User: What is the target, and where does the binder sit?

Expert: It is a Sulfurimonas protein with a HicB-like antitoxin domain. The site spans strands, a helix and an acidic loop. All structures and binding outcomes here come from computation, with nothing measured experimentally.

User: Here are the sequences.

Target: MMKKQITKFYKIKELKNMQYIAFMHKEDDDYVAVVPDLGFTSSYGETFAKAVEMIKEAAELYCEDLKTLPKASTLEELLQRDDLDLEPNAIPQLIDVKIS

Starting binder: MSARFLRYARRAFEEIIEELEELIDSGDPGSRERIRRLIRRGRIIYELFEDDPEIFRRFLRLLERVE

A model of the two together, with the target as the first chain:
Amino acid sequence: MMKKQITKFYKIKELKNMQYIAFMHKEDDDYVAVVPDLGFTSSYGETFAKAVEMIKEAAELYCEDLKTLPKASTLEELLQRDDLDLEPNAIPQLIDVKIS
Amino acid sequence: MSARFLRYARRAFEEIIEELEELIDSGDPGSRERIRRLIRRGRIIYELFEDDPEIFRRFLRLLERVE
Repeated sequence: MMKKQITKFYKIKELKNMQYIAFMHKEDDDYVAVVPDLGFTSSYGETFAKAVEMIKEAAELYCEDLKTLPKASTLEELLQRDDLDLEPNAIPQLIDVKIS
Repeated sequence: MSARFLRYARRAFEEIIEELEELIDSGDPGSRERIRRLIRRGRIIYELFEDDPEIFRRFLRLLERVE
């Protein structure tokens, strides 16, 4: 561990990332993403990677208006919710959401 | 149902539109940044609803009002 890395830490604004689970599903020619913890914030894209890019942007915008960040549920917690009607082949994707 | 994800997405889009309508109608200059962020969120997803002309046109009309 170099002291140089510790010193640079003081220069960096305190940035936090929260990790939320998005559920990804293919619809016709697109991929759709939904984040249950973030008010079902949603996105889409022509590719899986594009849908992930867009859900990160949507999630960051959603969180920017909040005073208190929502709890980041684990996959097990989400799968146990009886009000969450997911497609059987939905793909859980952990997304890294930058908090400003 | 085969379109479960689209139901969640539609509900999220409707909430964006409803809040936009409320904030734009209020005319409060303090809402400008929140309106901008809601528009950006709406632009991310609105094309999924091109085949639902009621909700699609509601969003487009709001964009015209904000210019």

Each variant modifies the incumbent, the best design so far, and is compared with it. What does A12→N do in the binder's first helix?

Expert: It ranks better and becomes the incumbent. Alanine only grazes the target, whereas asparagine rests against target F40, T41 and S42 and hydrogen-bonds to the S42 backbone. Its amide probably suits this exposed strand edge.

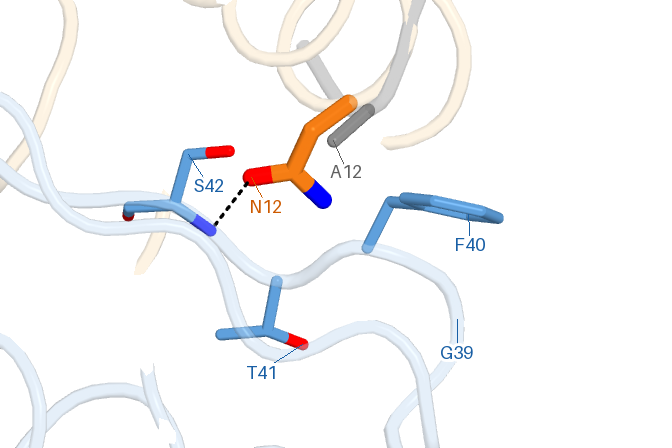
A12→N beside target G39, F40, T41 and S42, with the old side chain gray, the new orange and the target blue. In every panel, a dashed line is a polar contact in that particular model; some don't hold up in repeat predictions, and the text doesn't count them.

User: And Y8→Q + N12→Q, in the same helix?

Expert: Computed binding drops sharply. Y8 hydrogen-bonded to the backbone of target D83 and D85 and covered V34 and F40; glutamine keeps only F40. Q12 retains just target T41, losing the S42 bond. Either loss could be responsible.

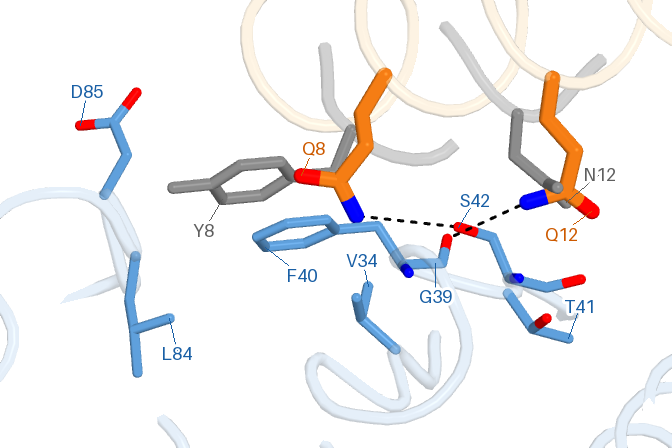
Y8→Q + N12→Q near target V34, F40, S42 and D85.

User: What about I45→Q, in the second helix?

Expert: It ranks far worse. Isoleucine lay against target S42 and S43, and the variant has no reliable placement. That nonpolar contact may matter in this incumbent's pose.

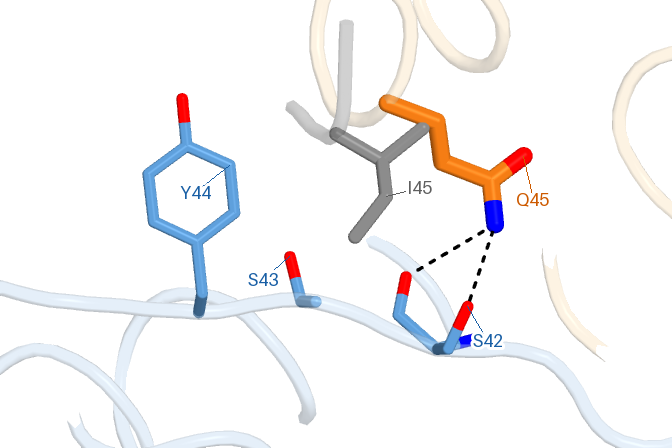
I45→Q beside target S42, S43 and Y44.

User: How does A3→Y + I44→Y fare?

Expert: The pair is expected to hurt badly, leaving the pose uncertain. A3, in the first helix, skimmed target E87; I44, in the second, nestled among target S43, M54, E57 and A58. Tyrosine may crowd that hollow, though neither mutation is isolated.

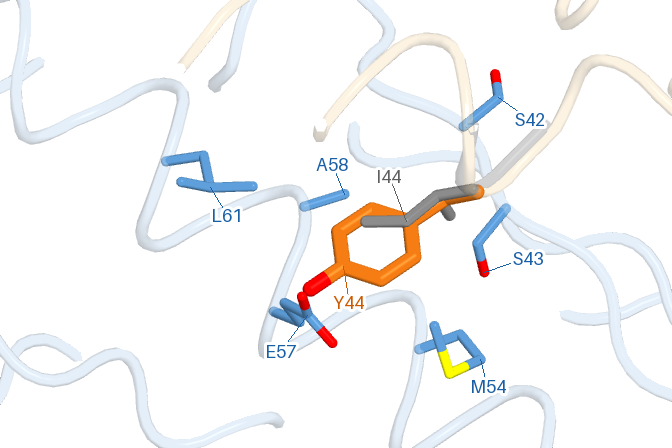
I44→Y, overlaid on the earlier pose, near target S43, M54, E57 and A58.

User: R37→K + R40→F, facing the target helix?

Expert: This ranks much worse. K37 keeps the salt bridge to target D65 and adds one to E64, but F40 on the binder loses arginine's bridge to target E57 and only brushes L61. Removing a charge from this acidic face is a plausible cause.

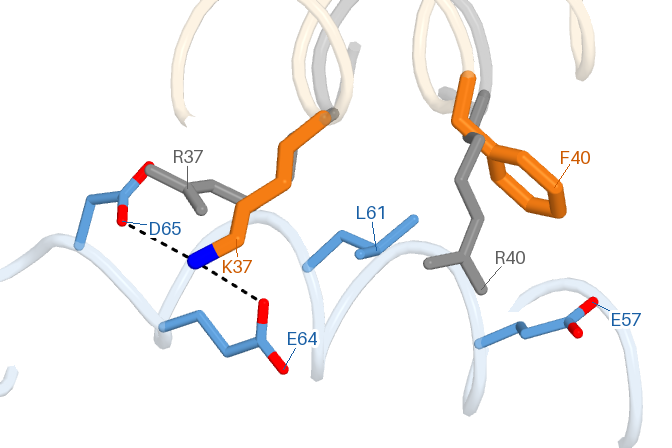
R37→K + R40→F opposite target E57, L61, E64 and D65.

User: What happens with Y46→E, in the second helix?

Expert: Computed binding goes down. Neither residue makes lasting contact with the target, so the contacts don't explain it.

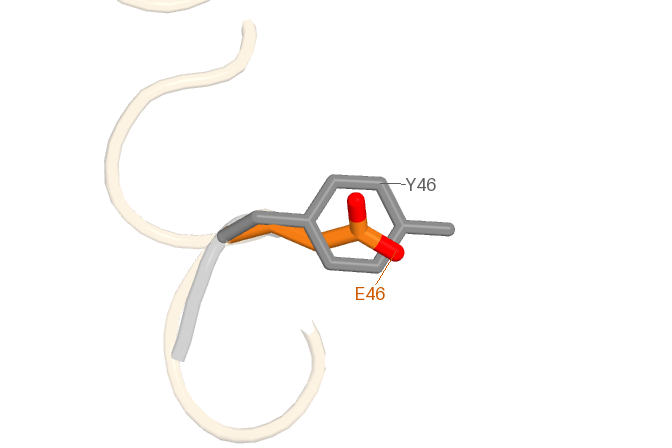
Y46→E, with no target residue near enough to draw.

User: And its neighbours, I44→L + E47→K?

Expert: Together they rank better, and both carry forward. Leucine keeps target E57 and A58 and makes a backbone hydrogen bond with S43. Lysine gives up glutamate's hydrogen bond to target Y44, but positive charge may suit this acidic target. Neither earns the credit alone.

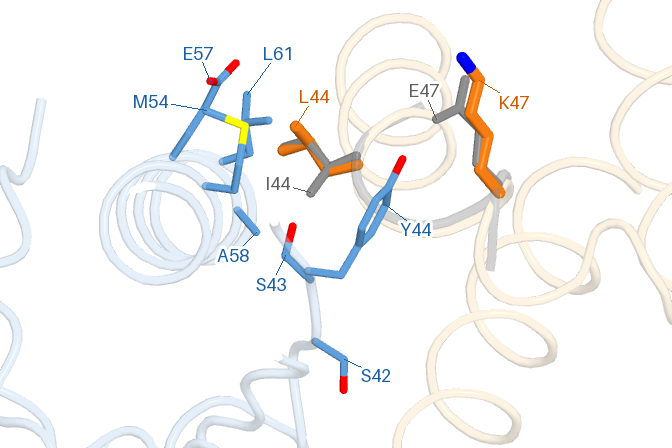
I44→L + E47→K near target S43, Y44, E57 and A58.

User: What about Y8→F + L44→I, one in each helix?

Expert: The ranking is essentially unchanged, so the incumbent stays. Phenylalanine still covers target V34 and F40 but lacks the hydroxyl that bonded to the loop backbone. Isoleucine regains target M54 and loses the S43 bond. Both swaps may be tolerated, or their effects may cancel.

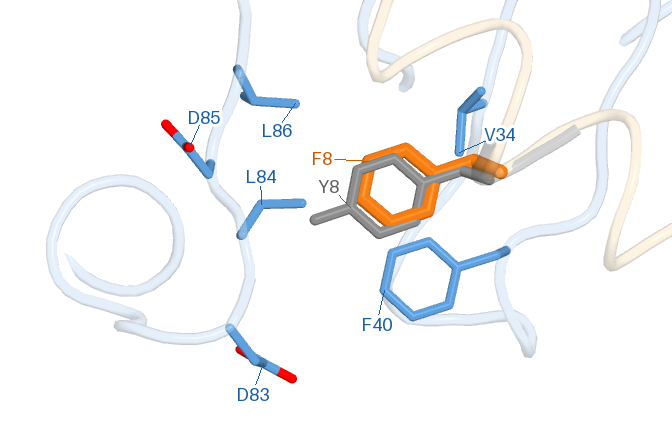
Y8→F among target V34, F40, D83, L84 and D85.

User: A3→L + L44→S?

Expert: Computed binding falls steeply. Position 3 still only grazes target E87. Serine keeps the backbone bond to target S43 but no longer reaches E57 or A58, probably leaving the hollow underfilled.

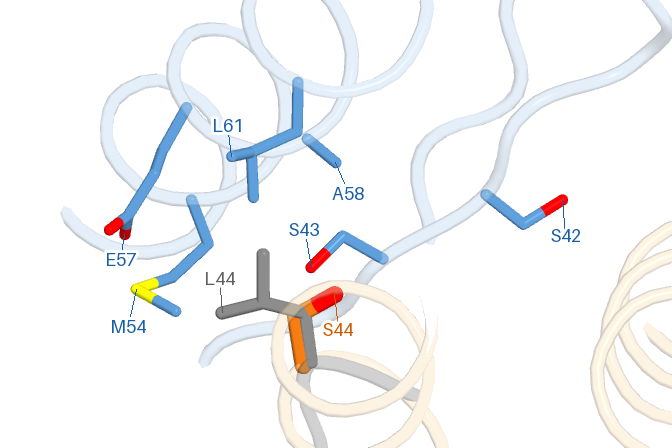
L44→S near target S43, M54, E57 and A58.

User: How about F5→M in the first helix + I45→Q in the second?

Expert: This ranks better and becomes the incumbent, in a shifted pose. F5 lay across a patch including target F23, H25 and V32; flexible methionine settles against V34, F40, L84 and L86. Binder M1 now reaches target H25, E27 and V34, while N12 loses its S42 bond and Q45 makes only glancing contacts. Since I45→Q alone ranked far worse, M5 probably enables a pose that accommodates it.

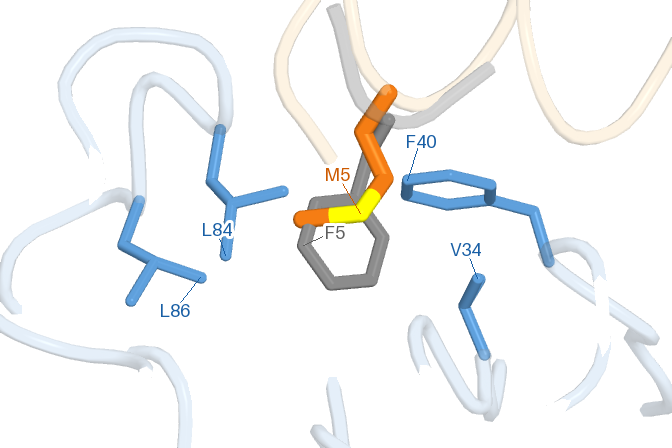
F5→M, with the old binder overlaid on the new pose, near target V34, F40, L84 and L86.

User: What does R41→W do in the second helix?

Expert: It is expected to hurt considerably. Tryptophan keeps arginine's contacts with target L61 and Y62 and adds T41 and A58, but binder N12 loses target F40, and binder L44 loses M54. The bulky ring may displace its neighbours, and it also removes a positive charge.

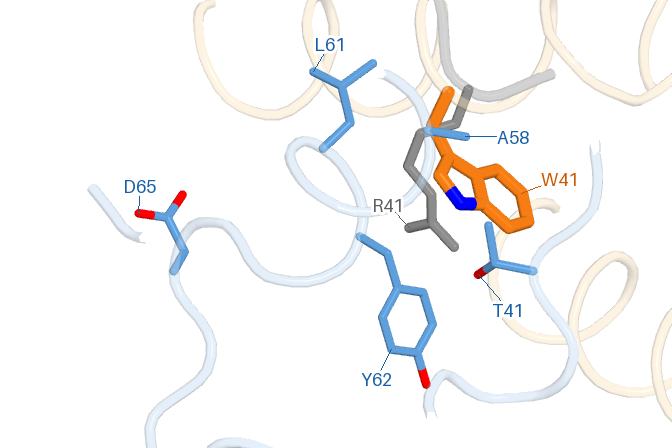
R41→W beside target T41, A58, L61 and Y62.

User: S2→F near the binder's N-terminus + R34→Y in the second helix?

Expert: The variant ranks far worse and cannot be placed with confidence. S2 hydrogen-bonded to the backbone of target L84 and D85, which phenylalanine's side chain cannot do. R34 only brushed target D65, making S2 the likelier loss.

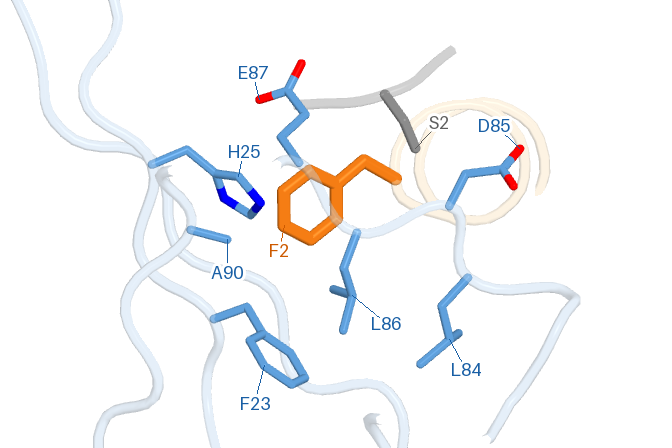
S2→F, overlaid on the earlier pose, near target L84, D85, L86 and E87.

User: And R41→S + R43→L, both in the second helix?

Expert: Computed binding goes far down, with no dependable pose. R41 leaned on target L61 and Y62, and R43 made a backbone hydrogen bond with target Y44. Serine's short reach or the lost charges could be to blame.

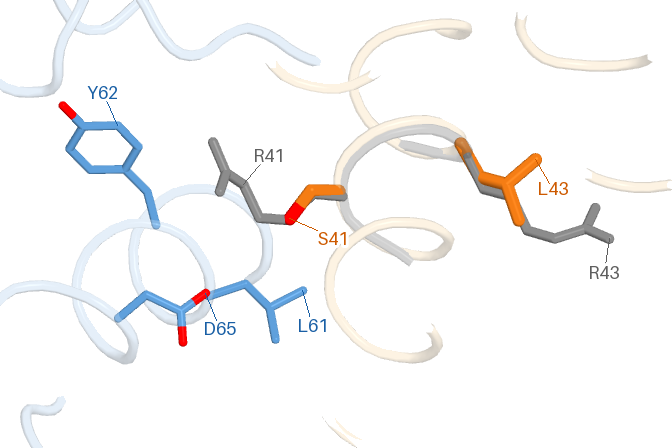
R41→S + R43→L, overlaid on the earlier pose, near target L61, Y62 and D65.

User: L44→F + L48→Q, farther along that helix?

Expert: They rank much worse. Phenylalanine keeps leucine's contacts and adds target L61. Q48 keeps target Y44 but trades V32 for a hydrogen bond to S42. Binder R40 also loses its bridge to target E57. Crowding or lost hydrophobic contact may outweigh the gains.

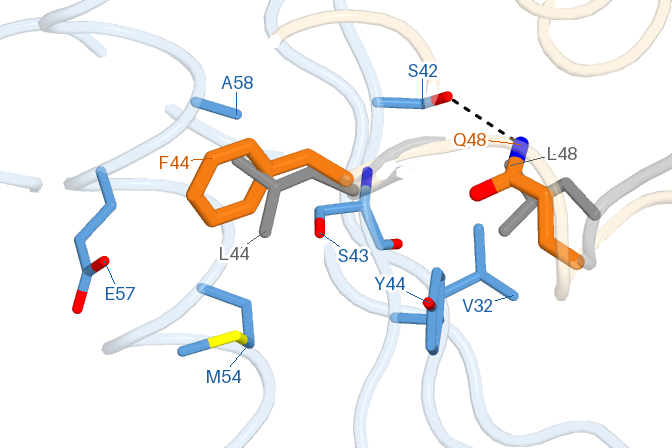
L44→F + L48→Q near target V32, S42, Y44, M54 and E57.

User: What about Y46→M + K47→V?

Expert: This is expected to hurt greatly, and no convincing pose emerges. Both second-helix residues touched target Y44, Y46 only lightly. Valine is shorter, uncharged and less suited to helices, which may contribute.

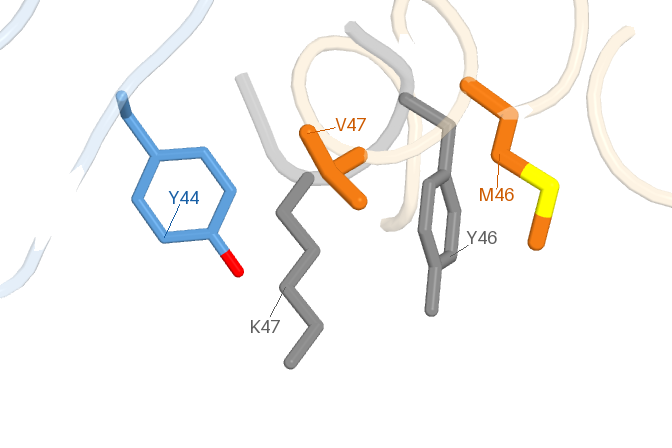
Y46→M + K47→V beside target Y44.

User: And R4→K in the first helix + K47→W?

Expert: It ranks far worse, without a trustworthy placement. R4 lay along target D83 and formed a salt bridge with D85, while K47 rested on target Y44. Lysine may not match arginine's geometry, or tryptophan may be too bulky.

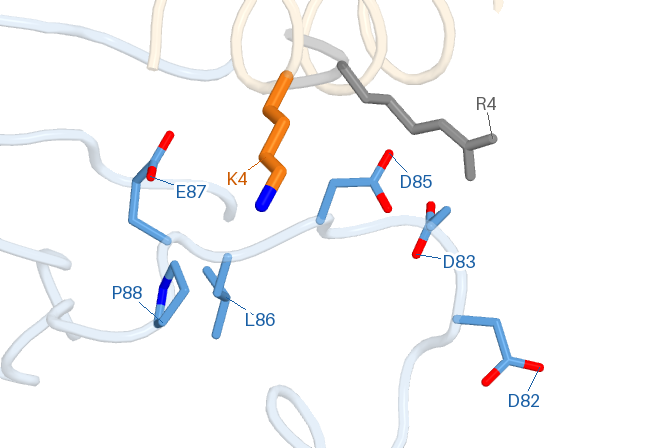
R4→K near target D82, D83, D85 and E87.

User: Which design is best overall?

Expert: The one carrying F5→M + A12→N + I44→L + I45→Q + E47→K. It ranks far better than the start, with a confidently predicted interface.

Final binder: MSARMLRYARRNFEEIIEELEELIDSGDPGSRERIRRLIRRGRLQYKLFEDDPEIFRRFLRLLERVE

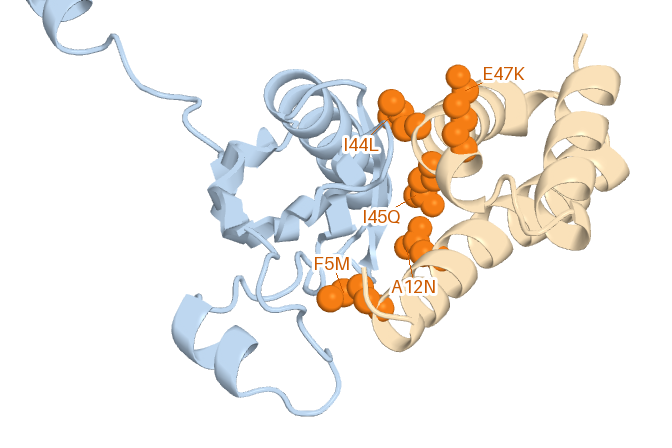
The final complex, with the target pale blue, the binder pale orange and the changed side chains as orange spheres.

User: So what does this target want from a binder?

Expert: The predictions favor hydrogen bonding from binder S2, Y8 and N12 to the target backbone, with M5 and an aromatic ring at position 8 covering the hydrophobic patch around target F40. They favor R4, R37 and R40 opposite target D85, D65 and E57 respectively, and R41 along L61 and Y62. Binder position 44 suits leucine or isoleucine, while K47 and L48 rest on target Y44.

Avoid tryptophan at 41, glutamate at 46, and glutamine at 45 without M5. Serine or aromatics at 44 and the loss of interface arginines also fare poorly, though that evidence comes largely from paired mutations.